Edits to an antibody Fv against a leucine-rich repeat protein

Target, a leucine-rich repeat domain-containing protein from a Bacteroidaceae bacterium (possibly one domain of it): MKRNLLFTLMALLPIVANAYNAKIDGIYYNFSGENATVTSDGTNSYTGEVVIPESVIYNGGVYRVTSIGYRAFYGCSGLTSVTIPNSVTEIGDMVFNGCSSLTSVTIPESVTSISGSAFYGCI

Starting Fv: VH: QVQLQQSGPELVRPGVSVKISCKGSGHISDRDLVHWVRQSHVKSLEWIGVIALGSDVTNYNQRFKGKATMTVDKSSSTAYLELARLTSEDSAIYYCSRYHKTDDTVEDYWGQGTTLTVSS VL: DIMLTQSPLSLPVSLGDQASISCRSSQGLEDSNGNTYLEWYLQKPGQSPKLLIYKVSNRYSGVPDRFSGSGSGTDFILKISRVEAEDLGVYYCFQLGIDTSTFGGGTKLEIK

Computed backbone of the complex, before any changes:
């Protein structure tokens, strides 16, 4: 697809915002099986320091946070720090795309899968 | 089979704190939850909060923040409810409930209750 | 907080009657996956509560099939097709919210 500015604004964004099941203590999650995936509300609302917990309680169940999903921190230019727990094994596509204020992030050894685009646009 | 044993009844003066225990036996999952619930003279059940046995993650009823503190001792599979600055309005039966949810089913067990009487 | 309002507060019955107990929530209880975590408990005199129904309509292990749960959105019903003496006590609905949970005020099922 060849983009110009106006065409890009009209055609570039998937209409589907990231779906989330819940926002808990400022963090958006999807739940599947016994696991949680960090996601977003589609509005780039993460700022400052974010500490991802190893587990969350949701609707009477305990869910282990095992992944950071597609575009979870996409375009979060005010995000300065993310703490990723050892429960996370996957970091998805474009997770940190556009996190221009994120100076460093420590990837725990538990992570076995990182999309090649995860850090696109970070400084 | 999971069994829950709560600590015995308490009679205390106002202004002190009390710590109620809830000890489980049998197979314990790190995904198990302990709910704390109280029941006053009006016989309404009030949810106090929930704590995960494996991770210490908690959610509190807002009405009990500052009043109740939930903790676990993972080595003994014992959950605790500490109640601070007691008044006569805290007189109630306090229950623990062990709750485990999967996609398809639930396991639910209740302790026998701990009667707390706060004297005048 | 989500409030749960039960009705009636007291439900007198004869043994063998059908009984229906209502629970209304102050807001919808369905999550984005279509699940509703609404439960029913029975507390007999001098006993701890016991789980009867989870996820609106699923009977807990050992619960007789004369108990059934139904509902969606904000309105939920527990039915007992033929009341037996062991069914007498106080019934509570309970919701497992996102992070906090709430009991209804209770409905006493008692002999007429």
């Amino acid at each position: 697809m060849k983009r110009n500015l106006l065409f890009t604004l009209m055609a570039l964004l998937p209409i589907v915002a990231n779906a989330y099941n819940a926002k808990i203590d400022g963090i958006y999650y999807n739940f599947s099986g016994e696991n949680a995936t960090v996601t977003s509300d589609g509005t780039n609302s993460y700022t400052g320091e974010v500490v991802i917990p190893e587990s969350v309680i949701y609707n009477g169940g305990v869910y282990r946070v095992t992944s950071i999903g597609y575009r979870a921190f996409y375009g979060c230019s005010g995000l300065t720090s993310v703490t990723i727990p050892n429960s996370v094994t996957e970091i998805g596509d474009m997770v940190f795309n556009g996190c221009s204020s994120l100076t460093s992030v420590t990837i725990p050894e538990s992570v076995t899968s990182i999309s090649g685009s995860a850090f696109y646009g970070c400084i | 089979q999971v069994q829950l044993q709560q600590s015995g009844p308490e009679l205390v003066r106002p202004g002190v704190s009390v710590k109620i225990s809830c000890k489980g036996s049998g197979h314990i999952s790190d995904r198990d939850l302990v709910h704390w619930v109280r029941q006053s003279h009006v016989k309404s059940l009030e949810w106090i909060g929930v704590i995960a046995l494996g991770s210490d993650v908690t959610n509190y009823n807002q009405r009990f923040k500052g009043k109740a503190t939930m903790t676990v001792d993972k080595s003994s599979s014992t959950a605790y409810l500490e109640l601070a600055r007691l008044t006569s309005e805290d007189s109630a039966i306090y229950y623990c409930s062990r709750y485990h949810k999967t996609d398809d089913t639930v396991e639910d067990y209740w302790g026998q209750g701990t009667t707390l009487t706060v004297s005048s | 907080d989500i409030m749960l309002t039960q009705s009636p507060l007291s439900l007198p019955v004869s043994l063998g009657d059908q009984a229906s107990i209502s629970c209304r929530s102050s807001q919808g209880l369905e999550d984005s996956n279509g699940n509703t975590y609404l439960e029913w408990y029975l507390q007999k005199p001098g006993q701890s509560p016991k789980l009867l129904i989870y996820k609106v309509s699923n009977r807990y292990s050992g619960v007789p099939d004369r108990f059934s749960g139904s509902g969606s959105g904000t309105d939920f019903i527990l039915k007992i097709s033929r009341v037996e003496a062991e069914d007498l006590g106080v019934y509570y609905c309970f919701q497992l919210g996102i992070d906090t949970s709430t009991f209804g005020g209770g409905t006493k099922l008692e002999i007429k």

The site centred on a target loop, Asn59 and Gly60, flanked by strands carrying Ile57, Tyr58, Val62 and Tyr63. Asn21, Ile24 and Glu34 lay nearby. H: and L: mark the binder's heavy and light chains, numbered sequentially rather than by an antibody scheme, and unprefixed residues are the target's. All structures and binding effects here were computed, not measured.

1. H:L33D was predicted to weaken binding greatly. H:Leu33, in CDR-H1, had packed against Ile57, Gly60 and Val62, whereas the aspartate variant could not be placed reliably on the target. Burying a charge against this nonpolar patch was probably costly.

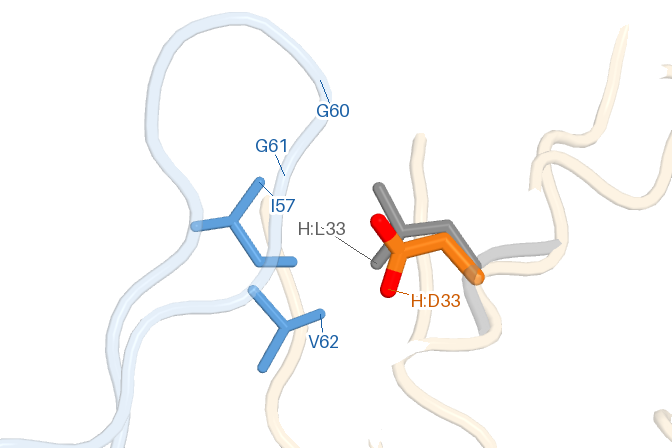
H:L33D, laid onto the earlier pose near Ile57, Gly60 and Val62, with the old side chain gray, the new one orange and target residues blue. In every panel, a dashed line is a polar contact in that particular model; the discussion ignores those that don't recur across predictions.

2. H:S55G + H:K101G gave a poorer predicted binder. H:Lys101 in CDR-H3 had hydrogen-bonded to Tyr63 and the Asn59 backbone and packed on Gly60, but glycine only grazed the loop. H:Ser55 in CDR-H2 had had little contact to lose, so removing the lysine was the likelier cause.

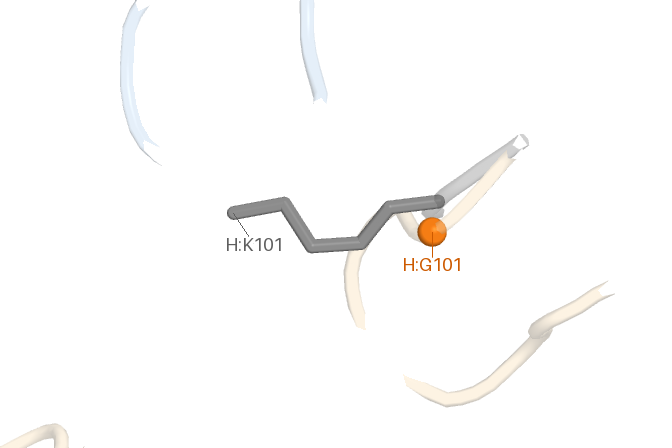
H:K101G, with the old binder laid onto the new pose and no target residue near enough to be drawn.

3. H:D30E + H:K101R was predicted to strengthen binding greatly and became the best design so far. H:Arg101 kept the lysine's contacts, added a hydrogen bond to the Tyr58 backbone and packed on Gly61. Its broad guanidinium group can donate to several acceptors at once, which plausibly suited the loop's exposed backbone. Position H:30 made no steady contact before or after, though the edits were not tested separately.

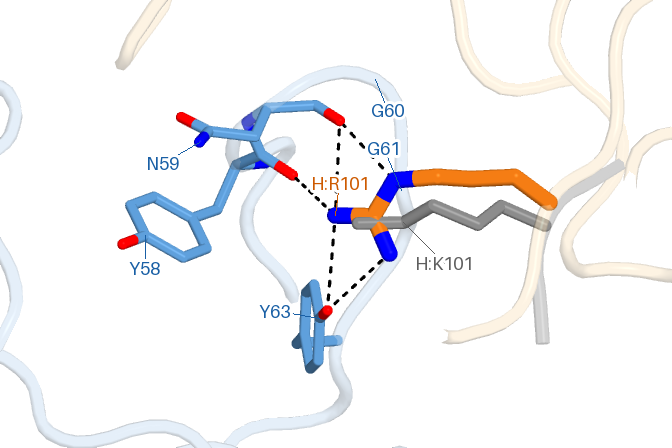
H:K101R beside Tyr58, Asn59, Gly60, Gly61 and Tyr63.

4. L:Y37R made a much poorer predicted binder. Arginine packed on Asn59 as the CDR-L1 tyrosine had, but H:Arg101 lost its hydrogen bonds to the Tyr58 and Asn59 backbone. A second flexible, positive side chain at this loop may have unsettled the first.

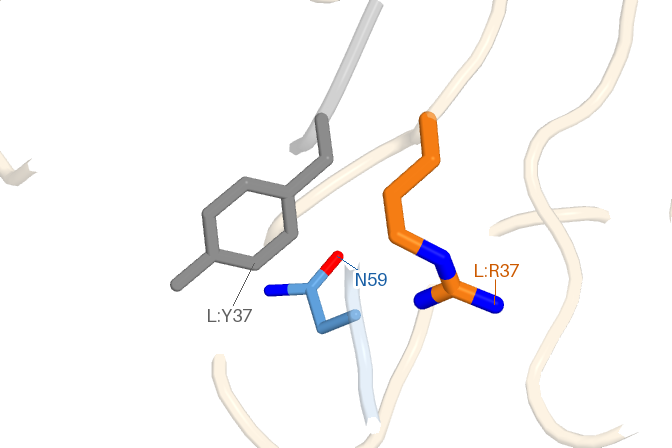
L:Y37R beside Asn59.

5. H:L33R + H:A52M was predicted to be very harmful. No dependable pose emerged to compare with the old packing of H:Leu33 and the light touch of H:Ala52 on Ile57 and Val62. Two longer side chains, one charged, may have crowded this patch.

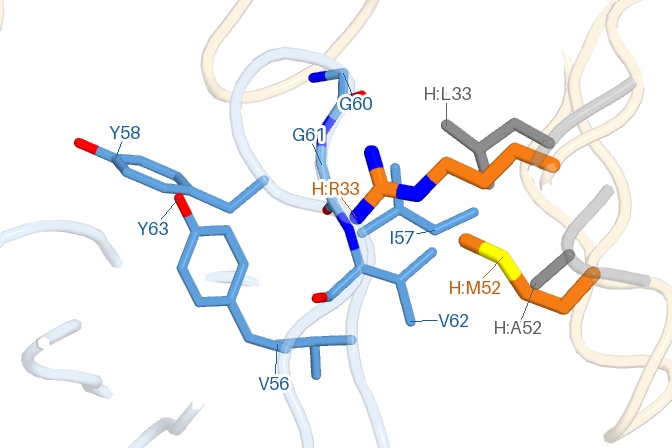
H:L33R + H:A52M, laid onto the earlier pose along Val56 to Tyr58 and Gly60 to Tyr63.

6. L:S32R + L:Y37N weakened predicted binding. In CDR-L1, L:Arg32 traded the serine's hydrogen bond to Asn21 for one to the Tyr20 backbone and packed on both residues, while L:Asn37 hydrogen-bonded to Asn59. However, H:Arg101 lost its hold on the Tyr58 backbone, Gly60 and Gly61, which may have outweighed those gains.

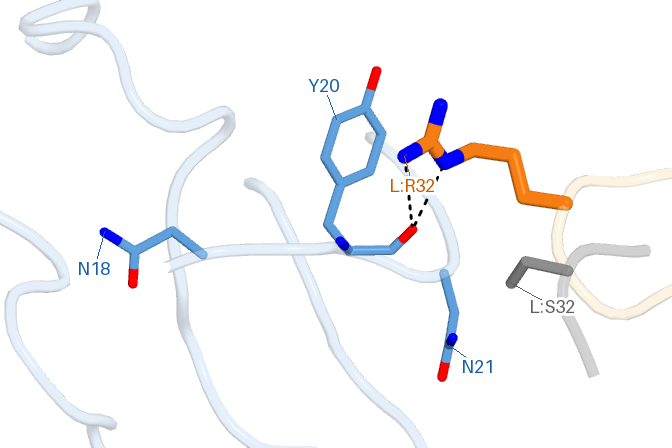
L:S32R near Asn18, Tyr20 and Asn21.

7. H:G54K + L:D99V produced a better predicted binder, and both edits were carried forward. L:Asp99 in CDR-L3 had sat near the like-charged Asp25, whereas valine packed on Ile24. Exchanging repulsion for nonpolar contact was the likely benefit, since H:54 made no steady contact either way. The gain came despite H:Arg31 losing its backbone hydrogen bonds to Glu34 and Val62.

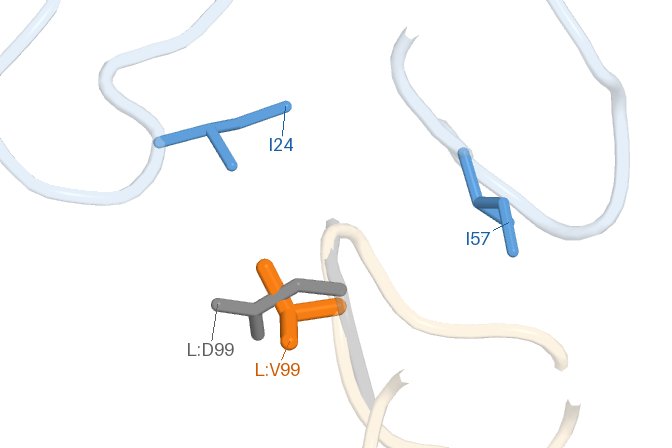
L:D99V near Ile24 and Ile57.

8. L:Y37Q + L:G97N was predicted to be harmful. Glutamine still packed on Asn59, but L:Asn97 in CDR-L3 scarcely reached that residue, where glycine had formed a backbone-to-backbone hydrogen bond. H:Arg101 also lost its bond to Tyr58. Glycine may permit a backbone shape needed here, although either edit could have been responsible.

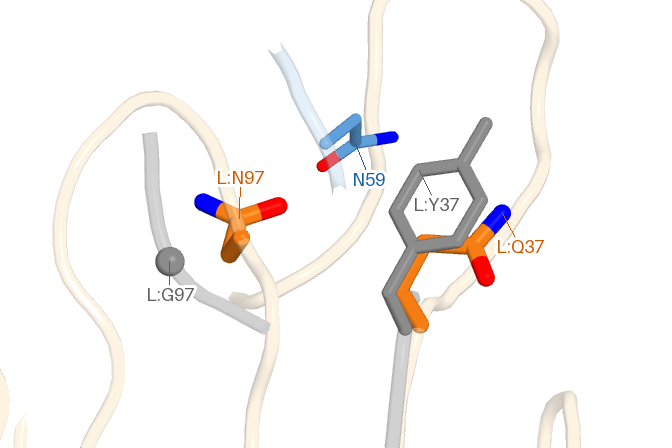
L:Y37Q + L:G97N beside Asn59.

9. With L:Y37E, predicted binding fell sharply. Glutamate retained the packing on Asn59, yet H:Arg101 again lost its Tyr58 bond and H:Leu33 left Gly60. Since both charges fared badly at L:37, the tyrosine ring probably helped hold the surrounding interface in shape.

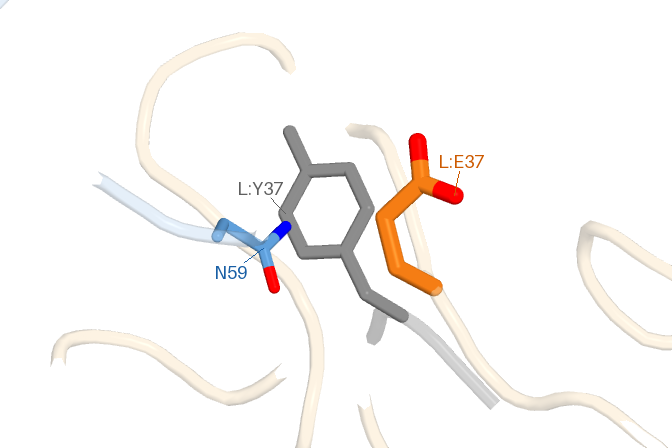
L:Y37E beside Asn59.

10. H:R101S was a far poorer predicted binder than the best design so far. Arginine had spanned Tyr58 to Gly61 and reached Tyr63, while the serine variant had no trustworthy pose. Serine can hydrogen-bond but was presumably too short to bridge these partners.

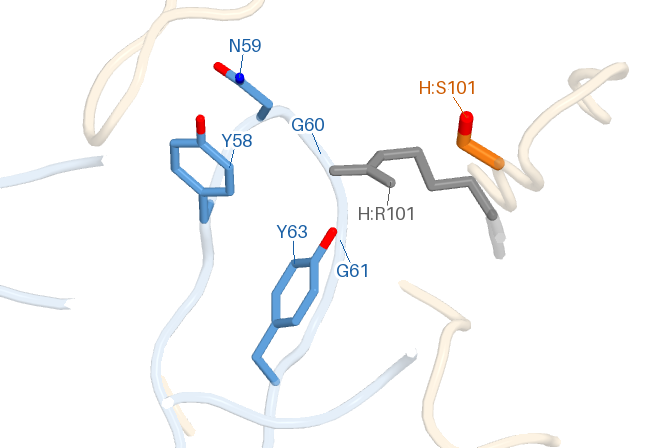
H:R101S with Tyr58 to Gly61 and Tyr63.

11. H:R31Q was predicted to weaken binding. The CDR-H1 arginine had packed on Glu34 and formed a salt bridge with it, and neutral glutamine instead hydrogen-bonded to the Val62 backbone. The pose shifted and H:Arg101 lost contacts with Tyr58 and Gly60, suggesting that H:Arg31 had helped orient the binder.

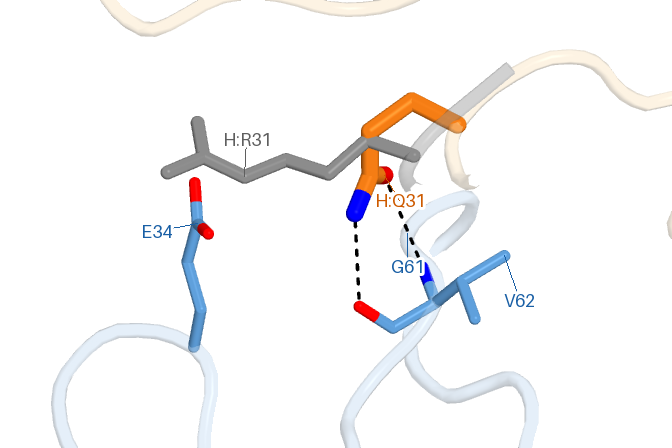
H:R31Q near Glu34, Gly61 and Val62.

12. H:R101L + L:D31E was predicted to be strongly harmful. Leucine, whose side chain cannot hydrogen-bond, only brushed Asn59 and Gly60, and L:Gly97 and L:Ile98 lost their backbone pairing with Asn59. In CDR-L1, L:Glu31 kept the aspartate's bond to Tyr58 and added one to Asn59, apparently too little to compensate.

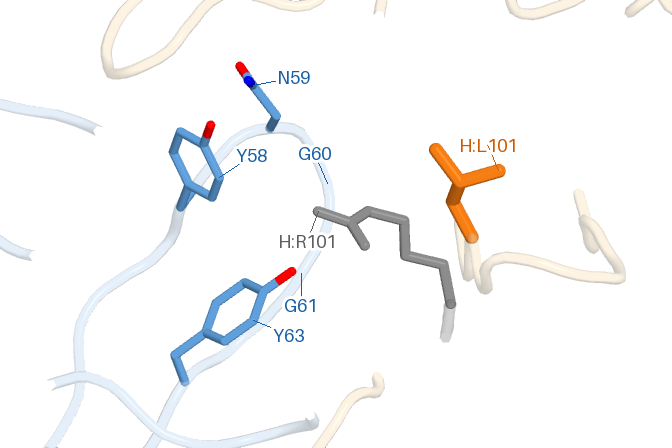
H:R101L with Tyr58 to Gly61 and Tyr63.

13. H:L33V + L:I98L gave a much poorer predicted binder. Valine gave up the leucine's packing for faint contact with Ile57 and Val62. L:Leu98 kept the contacts with Tyr58 and the Asn59 backbone but packed on Ala22 instead of Ile24. Both edits altered side-chain branching, and the contacts did not establish which mattered.

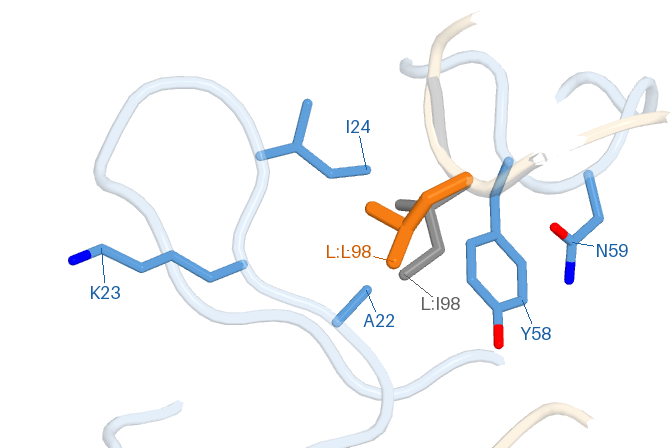
L:I98L among Ala22, Lys23, Ile24, Tyr58 and Asn59.

14. H:L33A was predicted to strengthen binding and became the best design so far. Alanine lost the leucine's packing and only skimmed Val62, but CDR-H2 gained contacts: H:Val50 packed on Ile57, H:Ala52 packed on Val62, and H:Asn59 hydrogen-bonded to the Ile57 backbone. The small side chain may have let these neighbours settle closer. Lost leucine packing alone was therefore an unlikely explanation for variant 13.

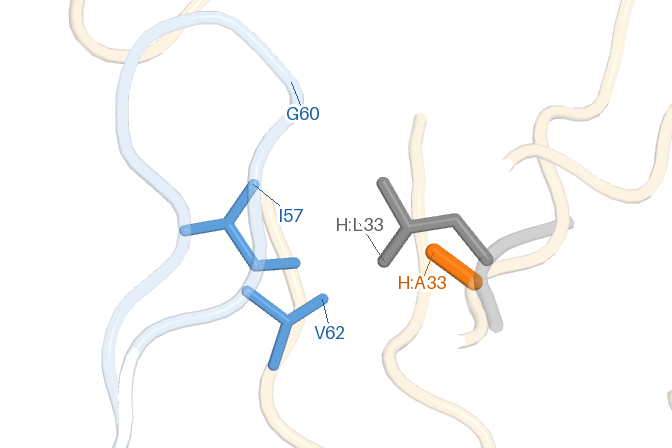
H:L33A near Ile57, Gly60 and Val62.

15. H:V50G + L:N33H greatly weakened predicted binding. Glycine removed most of the H:Val50 contact with Ile57, and H:Val57 lost its packing there too. In CDR-L1, histidine preserved the asparagine's hydrogen bond to Asn21 and added packing. Uncovering the nonpolar Ile57 thus seemed the more probable cause.

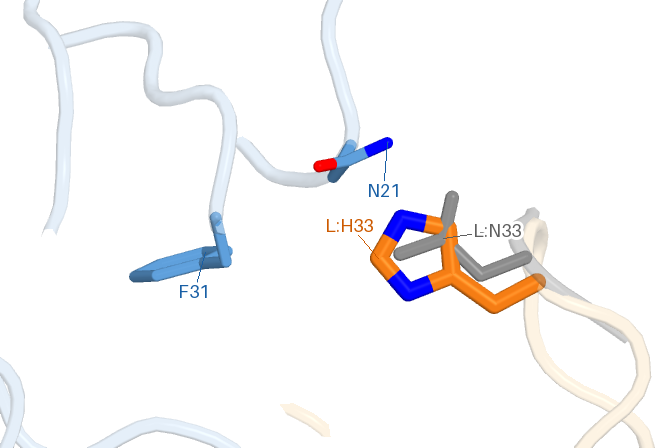
L:N33H near Asn21 and Phe31.

16. H:R101I was predicted to be very harmful. Isoleucine made only marginal contact with Gly60 and Gly61 and replaced none of the arginine's hydrogen bonds, while L:Leu96 lost its packing on Gly60. Nonpolar bulk appeared to be no substitute for a long hydrogen-bond donor.

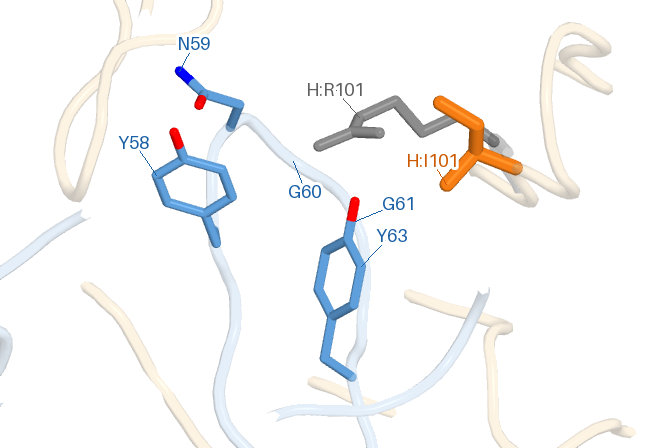
H:R101I with Tyr58 to Gly61 and Tyr63.

17. L:S32Y + L:L96N was predicted to be harmless but no improvement, and was not kept. Tyrosine packed on Asn21 in place of the serine's hydrogen bond, and L:Asn33 also lost its bond there. In CDR-L3, L:Asn96 preserved the leucine's backbone bond to Asn59 and its packing on Asn59 and Gly60. Both positions seemed tolerant, though opposing effects could have cancelled.

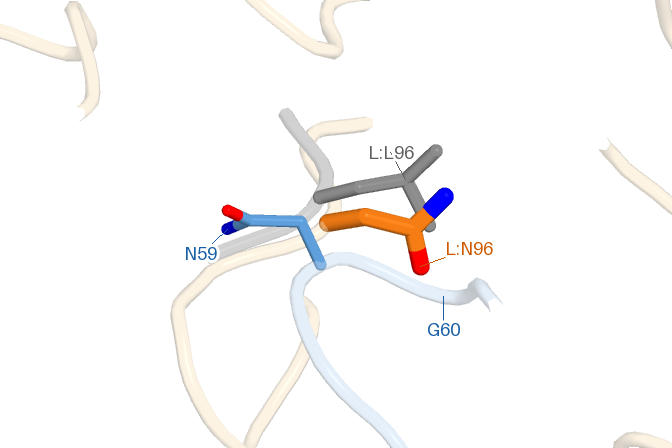
L:L96N beside Asn59 and Gly60.

Variant 14 was the best overall, carrying H:D30E + H:L33A + H:G54K + H:K101R + L:D99V. It was a far better predicted binder than the starting Fv, with a confidently modelled interface.

Final Fv: VH: QVQLQQSGPELVRPGVSVKISCKGSGHISERDAVHWVRQSHVKSLEWIGVIALKSDVTNYNQRFKGKATMTVDKSSSTAYLELARLTSEDSAIYYCSRYHRTDDTVEDYWGQGTTLTVSS VL: DIMLTQSPLSLPVSLGDQASISCRSSQGLEDSNGNTYLEWYLQKPGQSPKLLIYKVSNRYSGVPDRFSGSGSGTDFILKISRVEAEDLGVYYCFQLGIVTSTFGGGTKLEIK

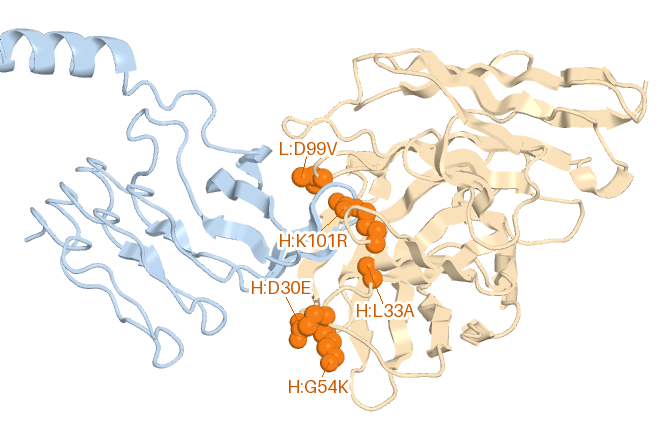
The whole final complex, with the target pale blue, the binder pale orange and side chains that differ from the start as orange spheres.

The predictions favor a binder that grips the Tyr58 to Gly61 loop from both chains. At H:101 they favor arginine, long enough to bond with the loop backbone and Tyr63. On the light chain, they favor tyrosine at L:37 against Asn59 and, less certainly, glycine at L:97 within the CDR-L3 stretch that pairs with the Asn59 backbone.

Around that loop, the preferred arrangement has a small alanine at H:33, valines at H:50 and H:57 covering Ile57, and arginine at H:31 facing Glu34. Nonpolar contact with Ile24 from L:Ile98 and L:Val99 also appears useful, though it was tested only in paired edits.

The predictions argue against short or nonpolar side chains at H:101, charge at H:33 or L:37, and probably an acid at L:99 near Asp25. New contacts were generally a poor trade when they came with a looser hold by H:Arg101 on the loop.